Designing a nanobody against ribosomal protein bS16

The surface this nanobody covers is a set of strands and neighboring loops on bS16, a protein of the bacterial small ribosomal subunit. It mixes aromatic and aliphatic side chains with charged groups and exposed backbone.

Target sequence: MAVKIRLTRMGAKKMPFYRIVVADSRSPRDGKVIETIGYYNPVTEPAQIKVEAEKAKEWLEKGAQPTETVRSLLIKSGVLEKPSKPAPAKTKAVKKSKGE

Starting nanobody: QVQLQESGGGLVQAGGSLRLSCKASGISARSSEMTWYRQAPGKERELVALIMKSGSTFTVDSVKGRFTISRDNVQNTVYLEMNNLKPEDTAVYYCNAYDERRRRDYWGQGTQVTVSS

This is the structural model for those sequences.
Amino acid sequence: MAVKIRLTRMGAKKMPFYRIVVADSRSPRDGKVIETIGYYNPVTEPAQIKVEAEKAKEWLEKGAQPTETVRSLLIKSGVLEKPSKPAPAKTKAVKKSKGE
Amino acid sequence: QVQLQESGGGLVQAGGSLRLSCKASGISARSSEMTWYRQAPGKERELVALIMKSGSTFTVDSVKGRFTISRDNVQNTVYLEMNNLKPEDTAVYYCNAYDERRRRDYWGQGTQVTVSS
Repeated sequence: MAVKIRLTRMGAKKMPFYRIVVADSRSPRDGKVIETIGYYNPVTEPAQIKVEAEKAKEWLEKGAQPTETVRSLLIKSGVLEKPSKPAPAKTKAVKKSKGE
Repeated sequence: QVQLQESGGGLVQAGGSLRLSCKASGISARSSEMTWYRQAPGKERELVALIMKSGSTFTVDSVKGRFTISRDNVQNTVYLEMNNLKPEDTAVYYCNAYDERRRRDYWGQGTQVTVSS
């Protein structure tokens, strides 16, 4: 997949602020930005997240791949569903041990 | 050439209101991400509010509910309506236009807002 959703910095060094952007990852260095779909302010508690949900969902449906950080932001903003309780925390080998 | 001209700053009592204007020329405010920043003496410049090309807005929590950003596409002007002003809002306010195609920021000269207690 050649399209990613990632953060780009737009704030001052001590006051970080980010755009959430859709970018073509096949382009050299940082990829070419296709469009901005949101913003993230990590300085406050709780952090402020703004996502244009319709645009984000459309890009995800087209197969755009969020970075790990962006995926977390999309979950917090309600665009993506939280992964179900990690029954898949497959470390819960409890089932495996019981399945002898 | 791109120019941004801020106006509307001044001295106001706490609890008062001001409306800042940013008139753009050489760039379309409608097709740009337009942002208000502010910088108080001795502090870093910080984002206050922005309006996306779509018309959606984002306002930082410290001024949410008190400040409103808007855009007039006919006048090619962006506004910051500031209500219930507090002394901590005292700063130079800067308008920024981000041209996404060129990946360039353009800045105005700033307008001083001073809120007395």

Every structure and effect on binding described here comes from computation rather than experiment. Residues are numbered sequentially along each chain, without an antibody numbering scheme.

At the start, the binder's CDR1 loop meets target Arg19 and Tyr39, CDR2 lies around Tyr39, Gln48 and Glu52, and CDR3 reaches Arg19 and the stretch from Gly31 to Thr36. The framework covers the target loop around Met10. Each variant is compared with its parent, the best design so far.

1. Problem: What do M52Y in CDR2 and R104E in CDR3 do together? Solution: The variant comes out far behind in the prediction. Binder Met52 rests against target Ile37, Tyr39 and Glu52, while binder Arg104 has no lasting contact. The variant cannot be placed reliably, so its contacts are unknown. A rigid ring may fit poorly where flexible methionine sits, though the charge reversal could also matter.

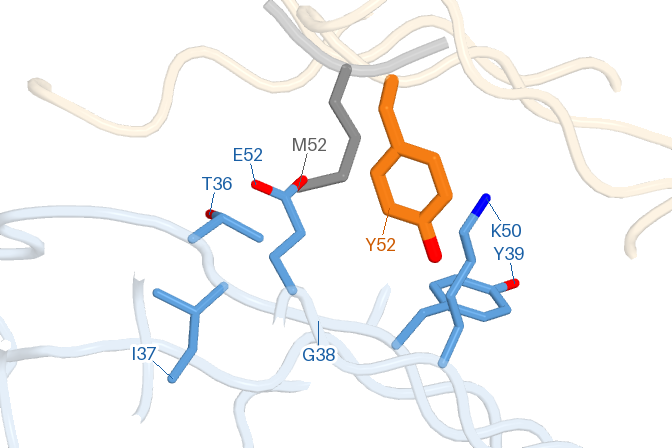
M52Y near target Ile37, Tyr39 and Glu52, with the old side chain gray, the new one orange and target residues blue. Here and below, any dashes link polar atoms that lie close in one sampled model; the text counts only contacts that most of the models share.

2. Problem: How do M52L and F58M, both hydrophobic replacements in CDR2, fare? Solution: They are computed to be strongly unfavorable, with no dependable model of the complex. In the parent, binder Phe58 lies against target Phe17, Tyr39, Gln48 and Lys50, sharing Tyr39 with binder Met52. Shape probably matters here as well as hydrophobicity.

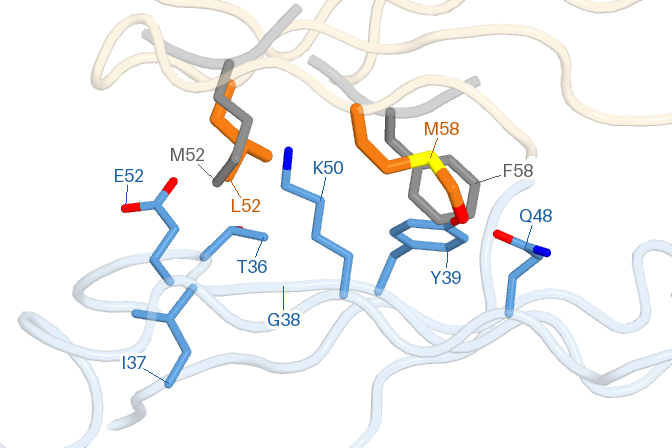
M52L and F58M beside target Ile37, Tyr39, Gln48 and Lys50.

3. Problem: What follows from L50H and S56R in CDR2? Solution: The pair is expected to hurt greatly. Binder Leu50 sits against target Tyr39, and binder Ser56 hydrogen-bonds to target Glu52, but the variant's placement is uncertain. Histidine may be too polar for the first site, or arginine too long for the second despite its complementary charge.

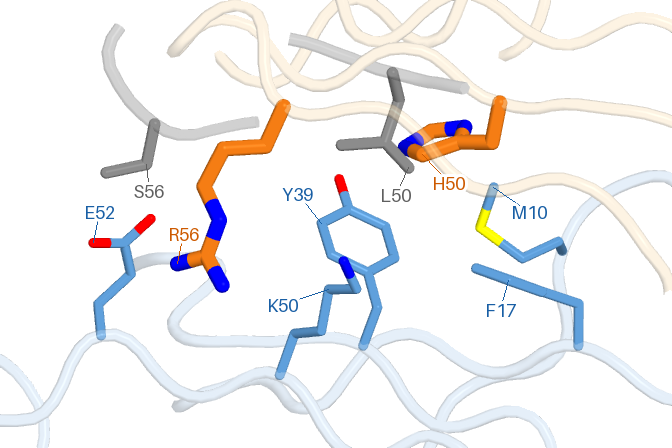
L50H and S56R with target Phe17, Tyr39 and Glu52.

4. Problem: How does CDR3 respond to Y98F and R103F? Solution: This variant comes out ahead in the prediction and becomes the parent. Binder Phe98 keeps tyrosine's packing against target Arg19. At binder position 103, a hydrogen bond to the backbone of target Gly31 gives way to a ring lying against Thr8, Asp30, Gly31 and Val33. Binder Glu100 also gains a backbone-to-backbone hydrogen bond with target Val33. The broader packing plausibly explains the gain, although neither replacement is tested alone.

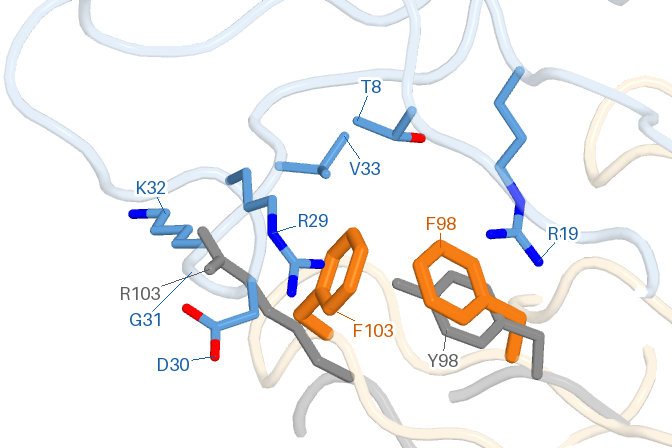
Y98F and R103F among target Thr8, Arg19, Asp30, Gly31 and Val33.

5. Problem: What is the effect of S32Y in CDR1 with R101S in CDR3? Solution: It is computed to be favorable, and both replacements are carried forward. Binder position 32 has no persistent target contact before or after. Binder Arg101 grazes target Lys32, and serine grazes Lys32 and Val33, while binder Ser54 loses its hydrogen bond to target Glu52. These contacts do not explain the gain, though removing a positive charge near a lysine might ease repulsion.

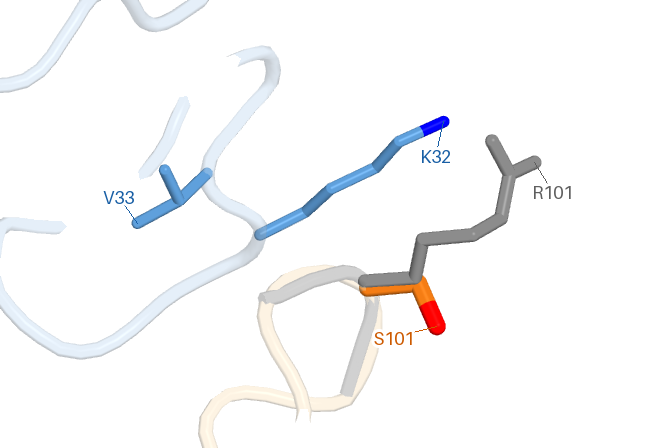
R101S next to target Lys32 and Val33.

6. Problem: Where do L50Q in CDR2 and F98L in CDR3 leave the design? Solution: It falls far behind in the prediction, without a trustworthy bound arrangement. Glutamine puts a polar amide where leucine meets target Tyr39, and F98L removes the flat ring against target Arg19. Either could disturb the packing on these strands.

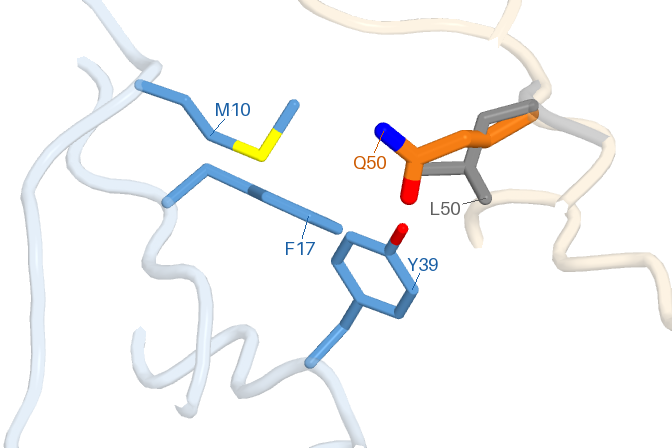
L50Q, laid onto the parent's pose, near target Met10, Phe17 and Tyr39.

7. Problem: Do S56V in CDR2 and F103Y in CDR3 help or hurt? Solution: They are expected to hurt. Valine cannot make serine's hydrogen bond to target Glu52 and only brushes that residue and Lys50. Binder Tyr103 still covers target Asp30, Gly31 and Val33, but no longer Thr8. Either loss may outweigh the new packing of binder Glu44 against target Met15.

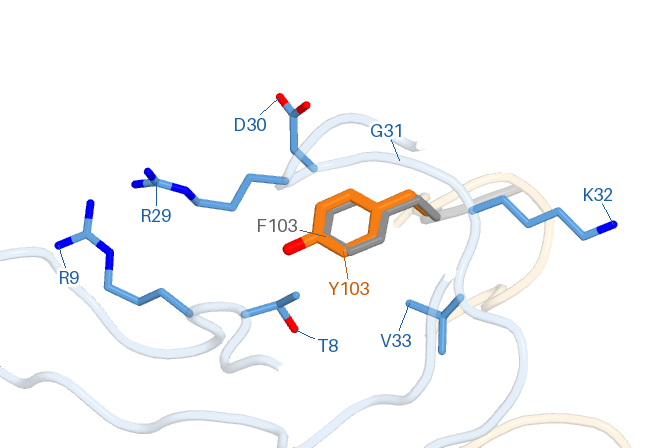
F103Y with target Thr8, Asp30, Gly31 and Val33.

8. Problem: What happens when CDR2 takes S54T and S56R? Solution: The change is computed to be highly unfavorable, and no clear binding mode emerges. In the parent, binder Ser54 only skims target Glu52, whereas binder Ser56 hydrogen-bonds to it. S56R also appears in variant 3, suggesting that a nearby carboxylate is not reason enough to install arginine.

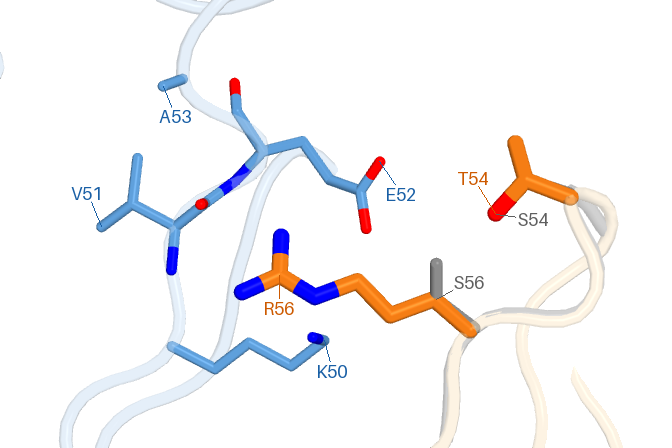
S54T and S56R, overlaid on the parent's pose, beside target Lys50 and Glu52.

9. Problem: How do S56K and F58M in the same loop compare with the parent? Solution: They come out far behind in the prediction, with no reliable contacts to inspect. Lysine replaces the short hydroxyl partner of target Glu52, and methionine replaces the ring against target Phe17 and Tyr39. The result echoes variant 2, which shares F58M, but the lysine may contribute too.

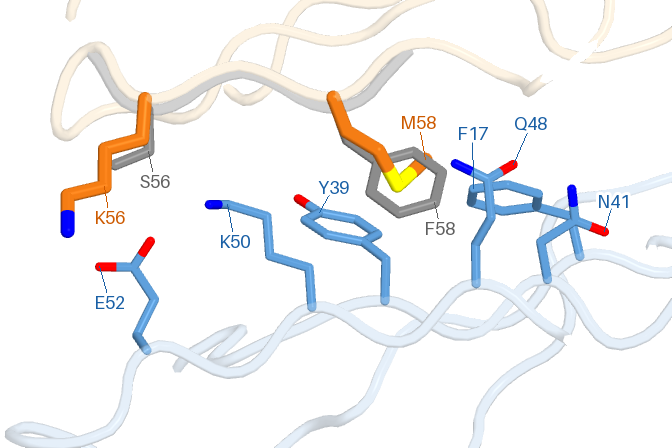
S56K and F58M, set on the parent's pose, with target Phe17, Tyr39 and Glu52.

10. Problem: What comes of F58E in CDR2 and F98Q in CDR3? Solution: These replacements are expected to hurt badly, and the complex is left uncertain. Glutamate could in principle pair with target Lys50, and glutamine could hydrogen-bond to target Arg19. The parent meets both with rings, however, and polar groups probably cannot replace that broad surface.

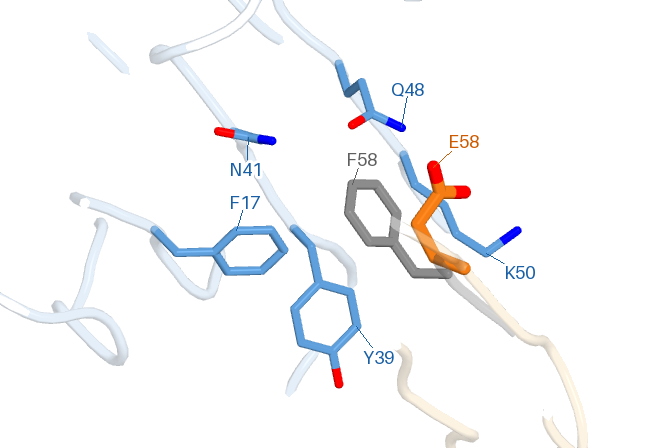
F58E, superimposed on the parent's pose, near target Phe17, Tyr39 and Lys50.

11. Problem: How do the adjacent CDR2 replacements S56H and T57Y perform? Solution: The prediction puts them behind the parent. Histidine keeps the hydrogen bond to target Glu52, and binder Ser54 regains its own. Tyrosine, like threonine, makes only glancing contact with target Lys50. The contacts offer no clear reason for the decline.

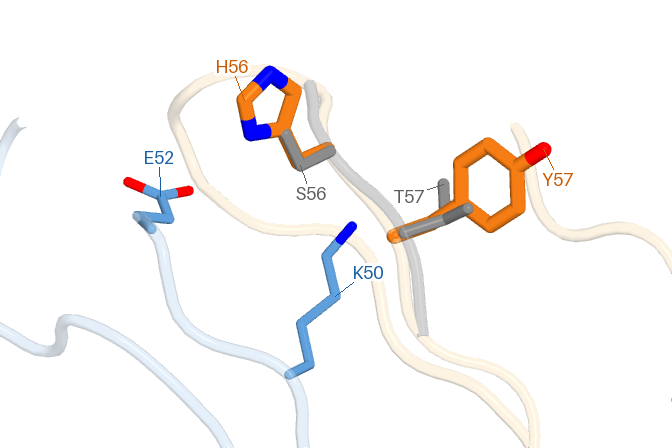
S56H and T57Y beside target Lys50 and Glu52.

12. Problem: What do T57D in CDR2 and F98W in CDR3 bring? Solution: The combination is computed to be strongly unfavorable. Aspartate remains at the fringe of target Lys50 and forms no salt bridge. Tryptophan keeps the packing against target Arg19 and adds Val33, but binder Tyr37 in the framework loses its hydrogen bond to the backbone of target Met10. The larger ring may shift how the nanobody sits.

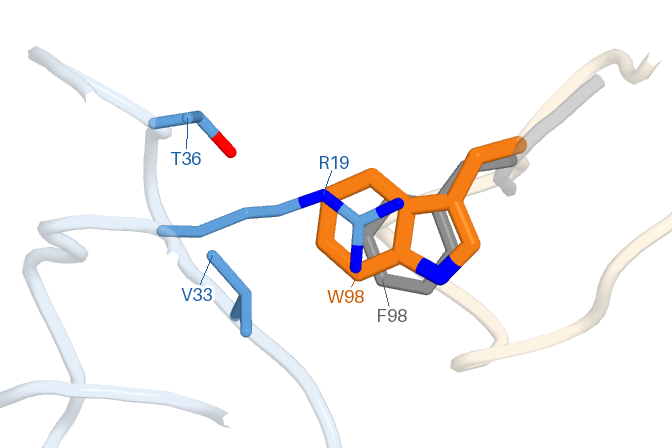
F98W with target Arg19, Val33 and Thr36.

13. Problem: How does the design fare with M52H and F58V in CDR2? Solution: It comes out far behind in the prediction and cannot be positioned with confidence. Both original side chains lean on target Tyr39. Histidine is more polar than methionine, and valine is probably too short to span target Phe17 and Lys50 as phenylalanine does.

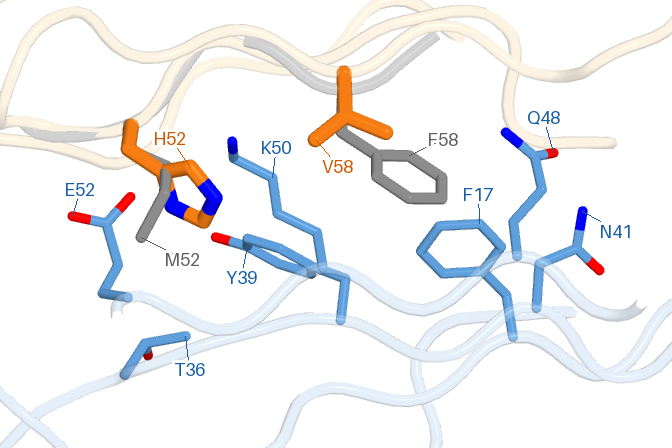
M52H and F58V, laid onto the parent's pose, around target Phe17, Tyr39 and Glu52.

14. Problem: What if S101R and F103R return the original arginines to CDR3? Solution: This is expected to hurt considerably. Binder Arg101 only grazes target Lys32, and binder Arg103 trades the ring's packing for faint contact with target Asp30, Gly31 and Val33. Despite gains at binder Ser54 and Glu100, the hydrogen bond to target Met10 disappears, as does the packing of binder Glu33 against target Arg19 and binder Glu46 against target Met15. The loop may therefore help seat distant parts of the interface.

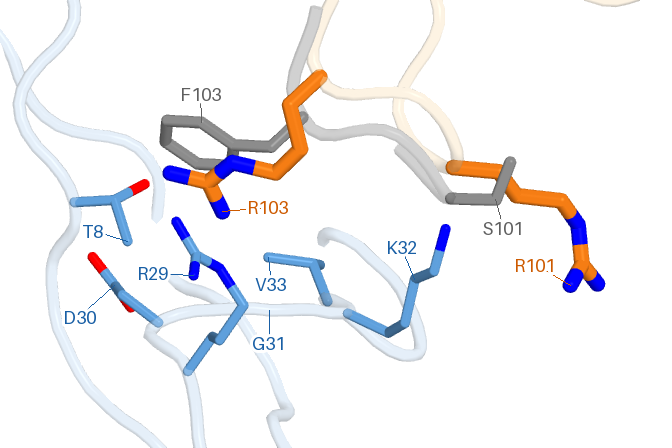
S101R and F103R along target Asp30, Gly31, Lys32 and Val33.

15. Problem: What results from E33A in CDR1 with F98Y in CDR3? Solution: The pair is computed to be very unfavorable and yields no credible placement. Binder Glu33 lies against target Arg19 and Tyr39, forming a salt bridge with the first and a hydrogen bond with the second. Alanine can make neither bond. Since the starting design has a defined interface with Tyr98, E33A is the likelier cause.

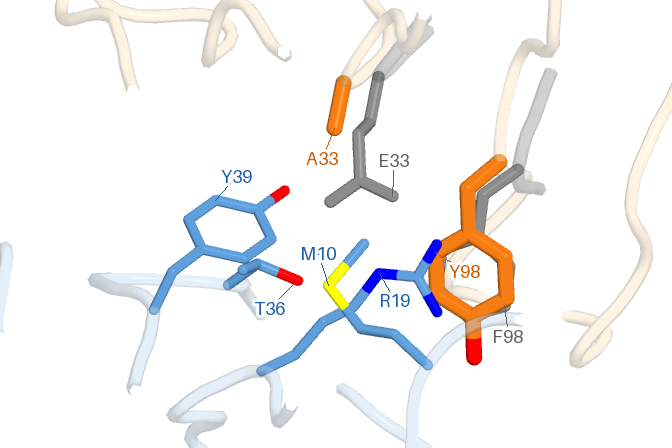
E33A and F98Y near target Arg19 and Tyr39.

16. Problem: Which way do T35I in CDR1 and F103Q in CDR3 move the design? Solution: They put it far behind in the prediction. Isoleucine brushes target Met10, as threonine does, and also Arg19. Glutamine retains only a light touch on target Val33, and binder Glu100 loses its backbone bond to that residue. The ring at binder position 103 may help hold the two backbones together.

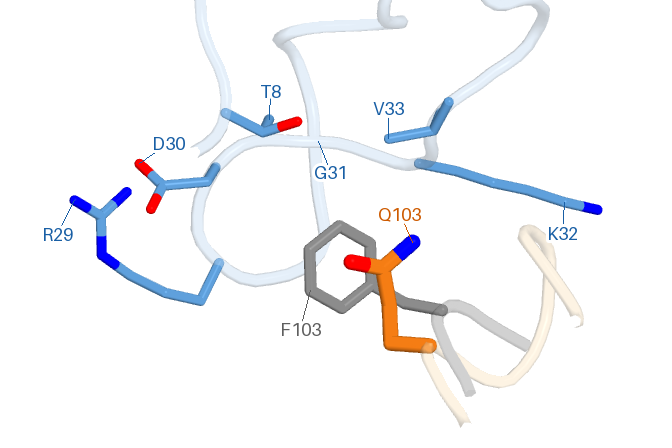
F103Q beside target Thr8, Gly31 and Val33.

17. Problem: How do F98Y and F103R behave in the current CDR3? Solution: Together they are expected to hurt substantially. Binder Tyr98 still rests on target Arg19, and binder Arg103 forms a salt bridge with target Asp30 and a hydrogen bond to its backbone. Binder Ser54 also regains its bond to target Glu52. Yet the bonds to the backbone of target Met10 and Val33 go, along with the packing of binder Glu33 against target Arg19. The new polar contacts apparently do not repay these losses and that of the ring.

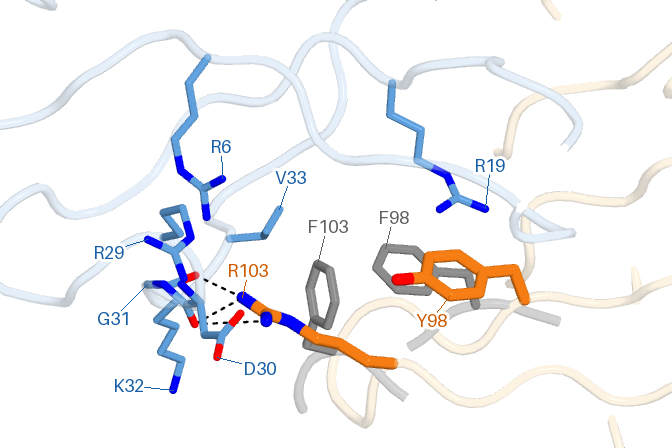
F98Y and F103R with target Arg19, Asp30 and Val33.

18. Problem: What is the outcome of T59G in CDR2 and F98L in CDR3? Solution: It is computed to be sharply unfavorable. Glycine preserves the hydrogen bond to target Gln48, which uses the binder's backbone, but leucine scarcely reaches target Arg19. Binder Ser54 regains its bond, while binder Glu33, Tyr37 and Glu44 lose contacts with target Arg19, Met10 and Ala12, respectively. The missing ring or glycine's flexibility could be responsible.

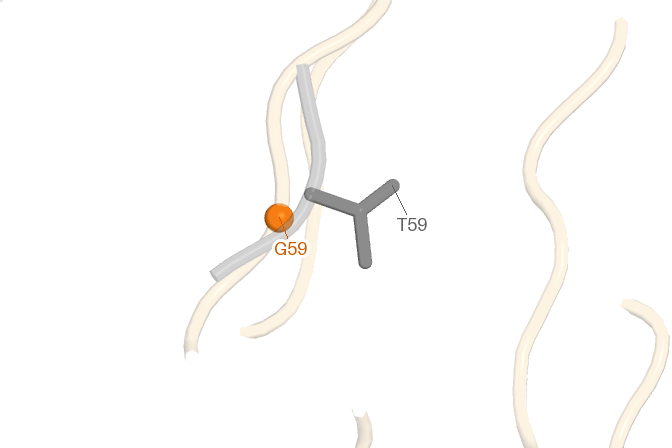
T59G, with no target residue close enough to be drawn.

19. Problem: How do E100I and F103L in CDR3 turn out? Solution: The variant comes out far behind in the prediction. Isoleucine lies against target Val33, Glu35 and Thr36 but lacks glutamate's hydrogen bonds to Thr36 and the backbone bond to Val33. Leucine merely skims Val33. Binder Ser54 regains its bond, but binder Glu33, Glu44 and Glu46 lose packing. Hydrophobicity alone seems insufficient along this stretch.

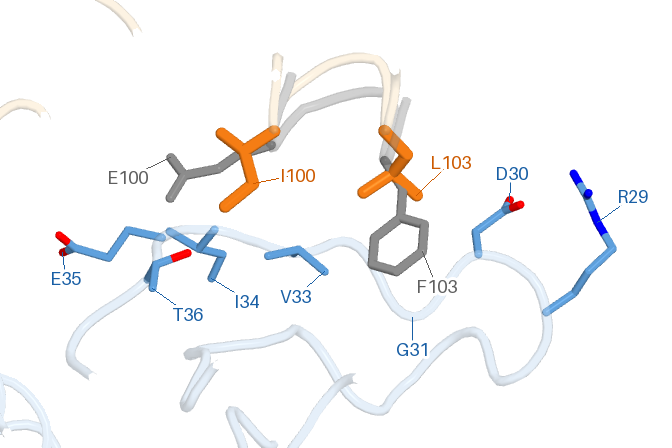
E100I and F103L along target Gly31, Val33, Glu35 and Thr36.

The best design overall is variant 5, which carries S32Y, Y98F, R101S and R103F and comes out far ahead of the start in the prediction.

Final nanobody: QVQLQESGGGLVQAGGSLRLSCKASGISARSYEMTWYRQAPGKERELVALIMKSGSTFTVDSVKGRFTISRDNVQNTVYLEMNNLKPEDTAVYYCNAFDESRFRDYWGQGTQVTVSS

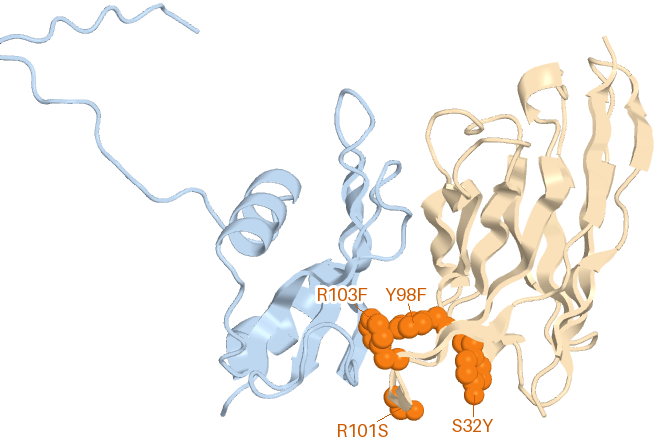
The whole final complex, with the target pale blue, the binder pale orange and side chains that differ from the start as orange spheres.

For this target, the predictions favor aromatic packing supported by well-placed polar groups. They prefer phenylalanine at binder position 58 against target Phe17 and Tyr39, at 98 against target Arg19, and at 103 against target Thr8 and the loop around Gly31. Binder Leu50 and Met52 complete the nonpolar cover of target Tyr39. Because replacements come in pairs, each preference for a single position is an inference.

Among the binder's polar residues, the predictions favor keeping Glu33 for target Arg19 and Tyr39, Glu100 for target Val33 and Thr36, and a small Ser56 for target Glu52. The favored design also keeps binder Tyr37 and Leu47 against target Met10, and binder Thr59 and Asp61 against target Gln48. Binder Tyr32 and Ser101 are favored as a pair, with no clear structural explanation. The changes to avoid, on these predictions, are exchanging the phenylalanines for aliphatic, polar or larger side chains, making positions 50 and 52 polar, enlarging position 56, and removing the hydrogen-bonding glutamates.